# Shaping a nanobody against SUSD2

The target is a segment of human Sushi domain-containing protein 2 (SUSD2). The site considered here consists mainly of strands and neighbouring loops, with both charged and nonpolar side chains.

Target sequence: RLASAFGDPHFVTFDGTNFTFNGRGEYVLLEAALTDLRVQARAQPGTMSNGTETRGTGLTAVAVQEGNSDVVEVRLANRTGGLEVLLNQEVLSFTEQSWMDLKGMFLSVAAGDRVSIMLASGAGLEVSVQGPFLSVSVLLPEKFLTHTHGLLGTLNNDPTDDFTLHSGRVLPPGTSPQELFLFGANWTVHNASSL

Starting nanobody: EVQLVESGGGLVQPGGSLRLSCAASGFTFSSYTMSWVRQAPGKGLEWIGRIYSGGSTSYNPSLKSLVTISRDNSKNTLYLQMNSLRAEDTATYYCARGRWTFTSGTLEYTFDYWGQGTTVTVSS

In silico complex, binder last:
């Protein structure tokens, strides 16, 4: 099953719910206890060509860990465009070979602007550049059914509970923009993240 | 041509230490997972551990206190440090190249190339 986040930022949940959450900070896209999978993203204003910030935000970095795997961050490259892949704050190089084995995951890059991550569980991420921001897609095997939480929603073939807060409370379909912001803010990463 | 050449084996006293090396050539060493495996006389293969391209390691739990695996990507060399050696650590020690492969919806670790081995004998 596929979920995505892109643009300013627009989210499509695993069950197909669409929403926009224009937050600023770090957020939980996905948590799945089945494999201890965690995906987090940073949302920031973009920089326009005249040097000023955009009014909206978009994703500029995403980080992933599953169980005791290596922790990988993919972020926008600052001044050159494209994407950087980091392990322990060190930028990895794919100039000699376009792929790399890490603990619990397999990385590959295409043309410096698309990064694919395959996790030991069979979960996958694809990260690419979209304008001043990044786009992320998450693919989950069927074994994750009923096991997901976060901004990308619950994977249970029922889109009506995709706006489930950390507490378990469910916001109804047709939720106002202010209530959607409550949902987004509810999934804020509060612990220090080394993104 | 992929080549893996182990060295550093020999005779060592019980309680001693030894560092084995594996020189790699013919491939992009820094991108691959590398492993150590041993075979005691008359016994099957025993996996010691592996080191991933990022430097993280996984060890056979029964050997974890005995061994440390490291790599130097600038020298294309894999290392095995062994401490507090015992007679039962007498074996031929092999380095092996592997990688994660995607099979049936999951990643599996597989070996595709092996070295010739270096023999370690622990005796008084």
């Amino acid at each position: 099953r596929l979920a995505s986040a892109f643009g300013d930022p627009h989210f499509v949940t695993f069950d197909g719910t669409n929403f926009t959450f224009n937050g600023r900070g770090e957020y939980v896209l996905l948590e799945a206890a089945l494999t201890d999978l965690r995906v987090q993203a940073r949302a920031q204003p973009g920089t326009m060509s005249n040097g000023t910030e955009t009014r909206g935000t978009g994703l500029t970095a995403v980080a992933v860990q599953e169980g005791n795997s290596d922790v990988v961050e993919v972020r926008l490259a600052n001044r050159t465009g494209g994407l950087e892949v980091l392990l322990n704050q060190e930028v990895l190089s794919f100039t000699e070979q376009s792929w790399m084995d890490l603990k619990g995951m397999f990385l590959s890059v295409a043309a410096g602007d698309r990064v694919s991550i395959m996790l030991a569980s069979g979960a996958g991420l694809e990260v690419s550049v979209q304008g001043p921001f990044l786009s992320v897609s998450v693919l989950l095997p069927e074994k994750f059914l009923t096991h997901t939480h976060g901004l990308l929603g619950t994977l249970n073939n029922d889109p009506t509970d995709d706006f489930t807060l950390h507490s378990g409370r469910v916001l109804p379909p047709g939720t106002s923009p202010q209530e959607l912001f409550l949902f987004g803010a509810n999934w804020t990463v509060h612990n220090a993240s080394s993104l | 041509e992929v080549q893996l050449v182990e060295s550093g084996g020999g005779l060592v006293q019980p309680g001693g230490s030894l560092r084995l090396s594996c020189a790699a050539s013919g491939f992009t060493f820094s991108s691959y997972t590398m492993s150590w495996v041993r075979q005691a006389p008359g016994k099957g293969l025993e996996w010691i551990g592996r080191i991933y391209s990022g430097g993280s390691t996984s060890y056979n739990p029964s050997l974890k206190s005995l061994v440390t695996i490291s790599r130097d990507n600038s020298k294309n060399t894999l290392y095995l440090q062994m401490n507090s050696l015992r007679a039962e650590d007498t074996a031929t020690y092999y380095c092996a190249r592997g990688r994660w492969t995607f099979t049936s919806g999951t990643l599996e670790y597989t070996f595709d190339y092996w070295g010739q081995g270096t023999t370690v004998t622990v005796s008084s």

Nothing here is measured: all structures and effects on binding are a model's predictions. Numbering is sequential along each chain and follows no antibody scheme. Residues belong to the binder unless marked as the target's.

## The binding loops and the target's strands

Trial 1 changes threonine 33 to alanine in CDR1, serine 58 to tyrosine in CDR2 and arginine 97 to lysine in CDR3. This binder is predicted to engage the target as poorly as the starting design, which stays. Neither has a reliable placement from which to read contacts.

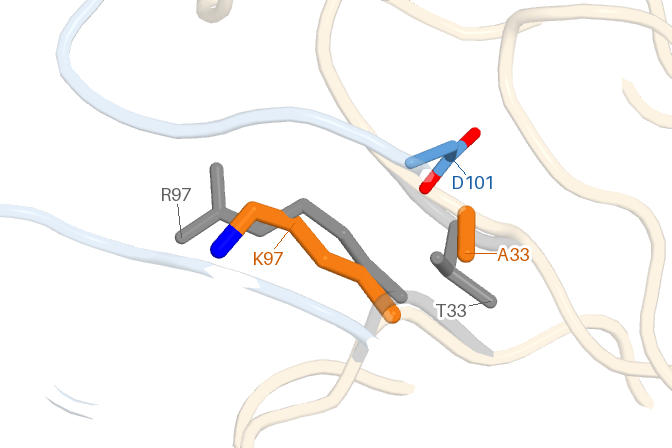
Threonine 33 to alanine and arginine 97 to lysine with target Asp101, the old binder overlaid on the new pose (old side chains gray, new orange, target residues blue). Throughout, dashed lines are the polar contacts of just the one model drawn; a bond that most other predictions lack is treated as absent in the text.

Trial 2 changes threonine 33 to alanine, arginine 97 to lysine and, in CDR3, leucine 107 to phenylalanine. With these installed, the nanobody is expected to prove a far superior binder, and it becomes the best design so far. A definite pose emerges: the Ala33 backbone hydrogen-bonds to target Asp101, and Phe107 rests on a nonpolar patch of target Phe106, Met118, Leu119 and Ala120. Lys97 makes no lasting contact. No substitution can be credited alone.

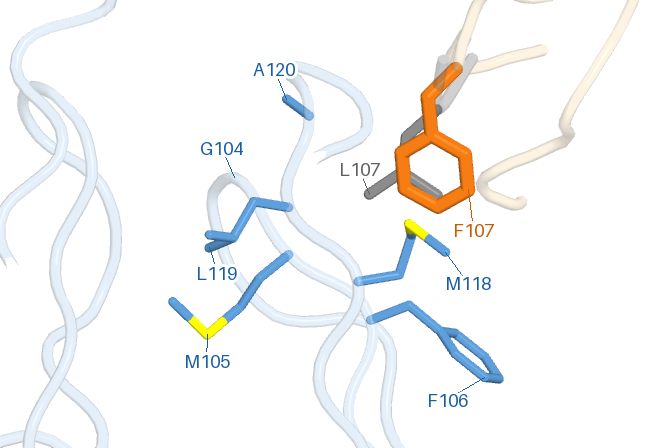
Leucine 107 to phenylalanine, with target Phe106, Met118, Leu119 and Ala120.

Trial 3 changes serine 56 to asparagine and serine 58 to asparagine in CDR2, and phenylalanine 107 to leucine. Computationally, this binder compares very unfavorably with the best design so far, and its placement becomes uncertain. Ser56 hydrogen-bonds to target Asp70 and lies against target Lys103, an arrangement the larger asparagine may not fit.

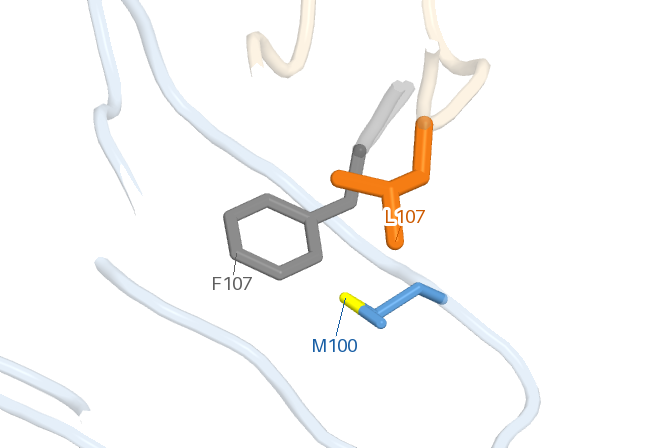
Phenylalanine 107 to leucine with target Met100, the old binder overlaid on the new pose.

Trial 4 changes tyrosine 32 to tryptophan in CDR1 and phenylalanine 107 to leucine. The binder is predicted to engage less tightly than the best design so far. Either ring at 32 meets target Trp99, but Leu107 reaches only target Met118 and Ala120. Tyr52 also loses target Asp101, and Trp100 loses target Ala120, suggesting generally looser packing.

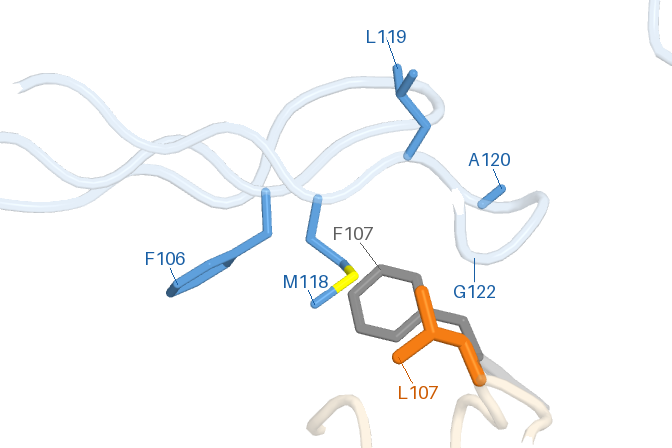
Phenylalanine 107 to leucine, with target Phe106, Met118, Leu119 and Ala120.

Trial 5 changes serine 53 to lysine in CDR2 and tryptophan 100 to methionine in CDR3. The expected result is a far inferior binder, without a dependable pose. Ser53 pairs backbone to backbone with target Asp101, while Trp100 lies against that same residue and hydrogen-bonds to the backbone of target Leu102. Lysine may crowd the pairing, and methionine lacks tryptophan's ring and hydrogen-bond donor.

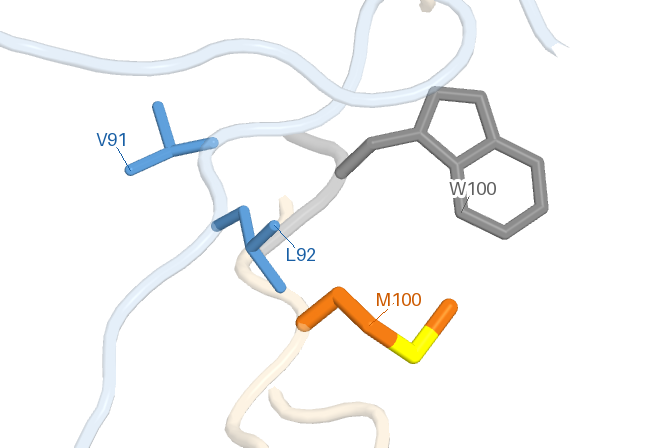
Tryptophan 100 to methionine with target Val91 and Leu92, the old binder overlaid on the new pose.

## CDR1, CDR2 and the target's acidic loops

Trial 6 changes threonine 28 to tyrosine in CDR1 and phenylalanine 107 to leucine. Computationally, this binder compares favorably with the best design so far, and both substitutions carry forward. Where Thr28 only grazes target Glu96 and Gln97, Tyr28 settles against the glutamine, as does Ser31. Leu107 now contacts target Met105, Met118, Leu119 and Ala120, pairing with the last through a backbone hydrogen bond. Leucine alone is therefore unlikely to explain trials 3 and 4.

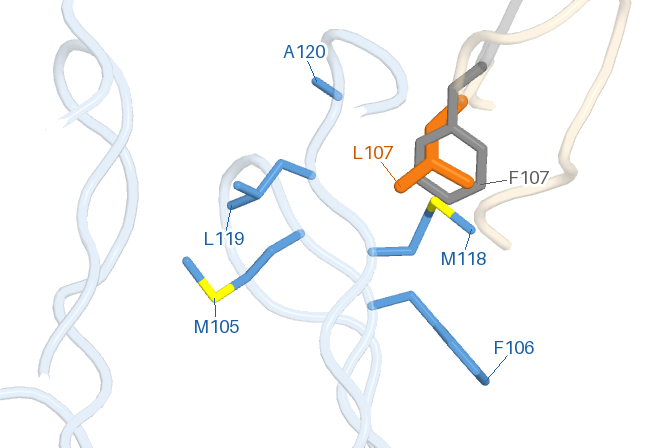
Phenylalanine 107 to leucine, with target Met105, Phe106, Met118, Leu119 and Ala120.

Trial 7 changes tyrosine 28 to threonine and, in CDR2, glycine 55 to arginine. The binder is predicted to engage about as tightly as the best design so far, which stays. Positions 28 and 31 give up their packing against target Gln97, and Arg55 finds no stable partner. That packing may matter little, or arginine may compensate in a way the contacts do not show.

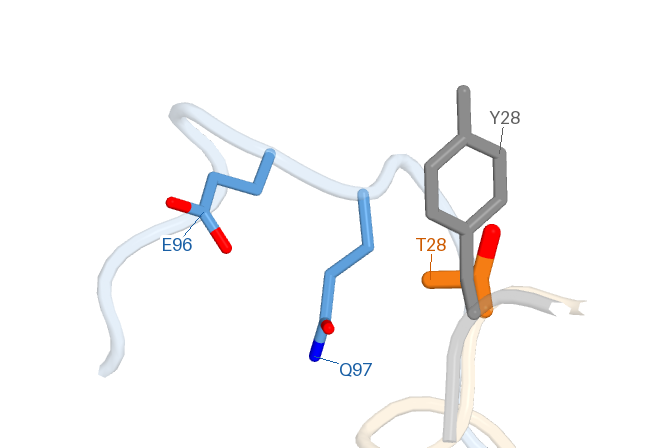
Tyrosine 28 to threonine, with target Glu96 and Gln97.

Trial 8 changes serine 53 to tyrosine, serine 56 to glutamate and, in CDR3, threonine 106 to tryptophan. With these installed, the nanobody is expected to prove far inferior. Both new rings add packing, Tyr53 with target Leu87 and Leu102, and Trp106 with target Ser121 and Lys143. However, Glu56 puts a negative charge beside target Asp70, and Trp100 loses its hydrogen bonds to the backbone of target Leu102 and Met105. Repulsion and lost bonds plausibly outweigh the gains.

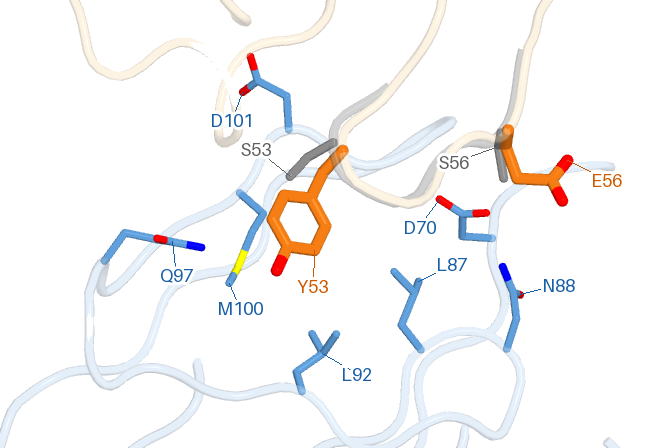
Serine 53 to tyrosine and serine 56 to glutamate, with target Asp70, Leu87, Met100 and Asp101.

Trial 9 changes tyrosine 28 to threonine and, in CDR2, arginine 50 to valine. Computed binding compares unfavorably with that of the best design so far. Packing against target Gln97 fades again, and the Thr57 backbone loses a hydrogen bond to target Lys103. Since trial 7 tolerates Thr28, suspicion falls on Val50. Neither residue at 50 holds a target contact, so arginine may support CDR2 indirectly.

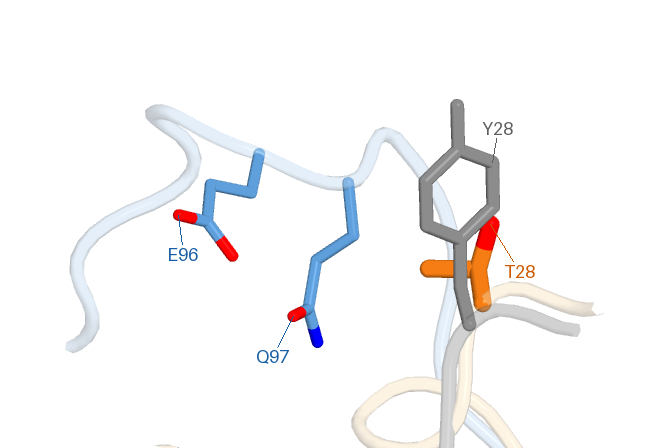
Tyrosine 28 to threonine, with target Glu96 and Gln97.

Trial 10 changes tyrosine 28 to lysine, serine 30 to arginine and serine 35 to threonine, all in CDR1. The binder is predicted to engage more tightly than the best design so far, and all three carry forward. Whereas Ser30 merely brushes target Glu96, the long, positive Arg30 forms a salt bridge with it and also lies against target Gln97. Lys28 and Thr35 make no persistent contact, so Arg30 is the likeliest contributor, though it is not tested alone.

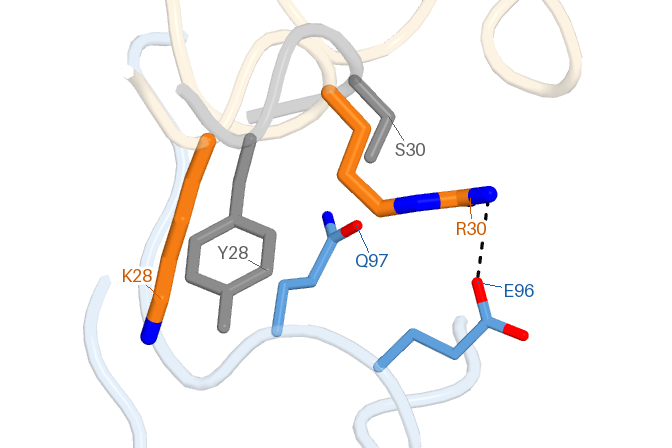
Serine 30 to arginine and tyrosine 28 to lysine, with target Glu96 and Gln97.

## CDR3 and the nonpolar patch

Trial 11 changes threonine 103 to valine in CDR3. The nanobody is expected to prove an equivalent binder, and the substitution is not kept. Neither side chain consistently reaches the target, which may explain why trading a hydroxyl for a methyl matters little, despite some added packing elsewhere.

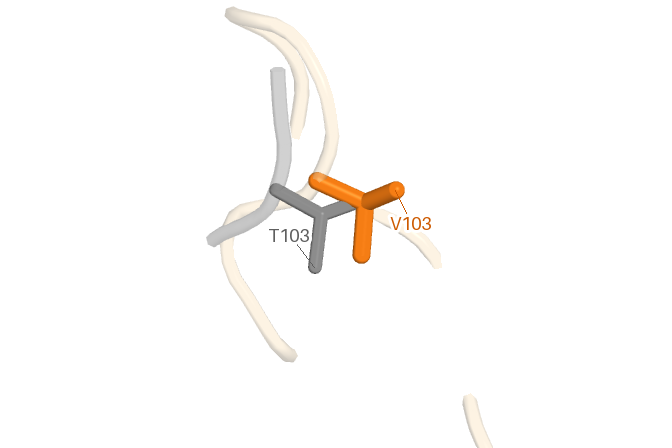
Threonine 103 to valine, with no target residue near enough to draw.

Trial 12 changes tryptophan 100 to tyrosine and phenylalanine 102 to tryptophan in CDR3. Computationally, this variant binds comparably to the best design so far, which stays. Tyr100 preserves the packing against target Asp101 and the hydrogen bond to the backbone of target Leu102, suggesting that either aromatic donor can serve. Trp102 meets target Met118 as Phe102 does, and adds target Gly122.

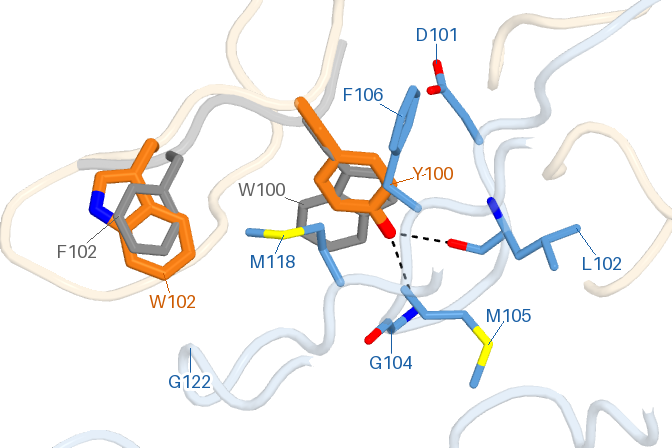
Tryptophan 100 to tyrosine and phenylalanine 102 to tryptophan, with target Asp101, Leu102, Met118 and Gly122.

## CDR2 along the target's strand

Trial 13 changes serine 58 to aspartate and phenylalanine 102 to tryptophan. The binder is predicted to engage about as tightly as the best design so far, and neither substitution is kept. Asp58 turns a glancing contact with target Lys103 into a salt bridge, but Arg30 loses its bridge to target Glu96, and Tyr52 and Thr106 lose packing. Gains and losses may cancel.

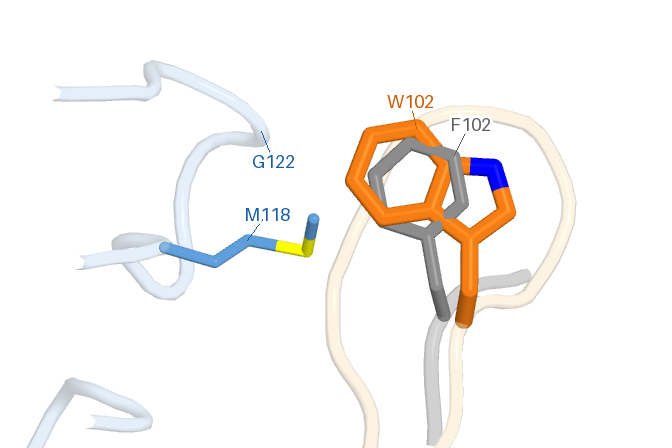
Phenylalanine 102 to tryptophan, with target Met118 and Gly122.

Trial 14 changes threonine 35 to serine, serine 53 to threonine and glycine 54 to serine. With these installed, the nanobody is expected to prove far inferior. Thr53 keeps the backbone pairing with target Asp101 but leaves target Met100, and Tyr52 loses its packing against target Asp101. Ser54 gains a hydrogen bond to target Asp70 and presses on target Leu87. These contacts do not explain so large a drop; perhaps this CDR2 turn needs glycine's flexibility or cannot accommodate branched threonine.

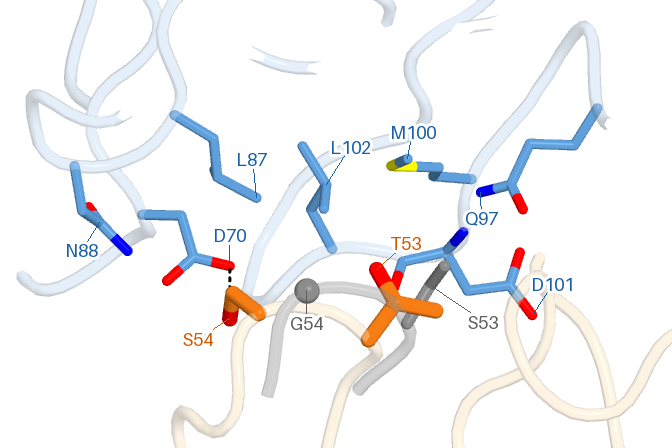
Serine 53 to threonine and glycine 54 to serine, with target Asp70, Leu87, Met100 and Asp101.

## The whole interface

The best design overall comes from trial 10. It has a confidently modelled interface and is predicted to bind far better than the start, from which it differs by Lys28, Arg30, Ala33, Thr35 and Lys97.

Final sequence: EVQLVESGGGLVQPGGSLRLSCAASGFKFRSYAMTWVRQAPGKGLEWIGRIYSGGSTSYNPSLKSLVTISRDNSKNTLYLQMNSLRAEDTATYYCAKGRWTFTSGTLEYTFDYWGQGTTVTVSS

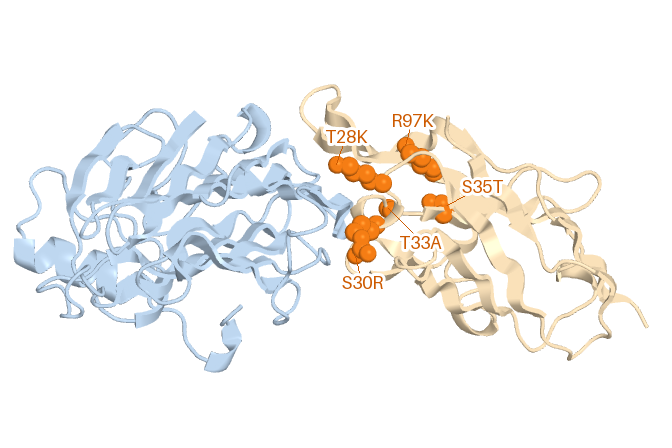
The final complex, with the target pale blue, the binder pale orange and side chains that differ from the start as orange spheres.

The predictions favor a binder that follows the target strand from Trp99 to Lys103. Ser31 and Ser53 pair with the backbone of target Asp101, Tyr32 and Tyr52 supply flanking rings, and position 100 suits an aromatic hydrogen-bond donor, tryptophan or tyrosine. Around target Met118, they favor an aromatic residue at 102 and leucine or phenylalanine at 107. The acidic loops appear to suit a long, positive side chain at 30, facing target Glu96, and a small hydroxyl at 56, facing target Asp70.

The predictions argue against enlarging Ser53 or Gly54, adding bulk or negative charge at 56, removing the ring at 100 and placing valine at 50. Each of these cautions rests on substitutions made in combination.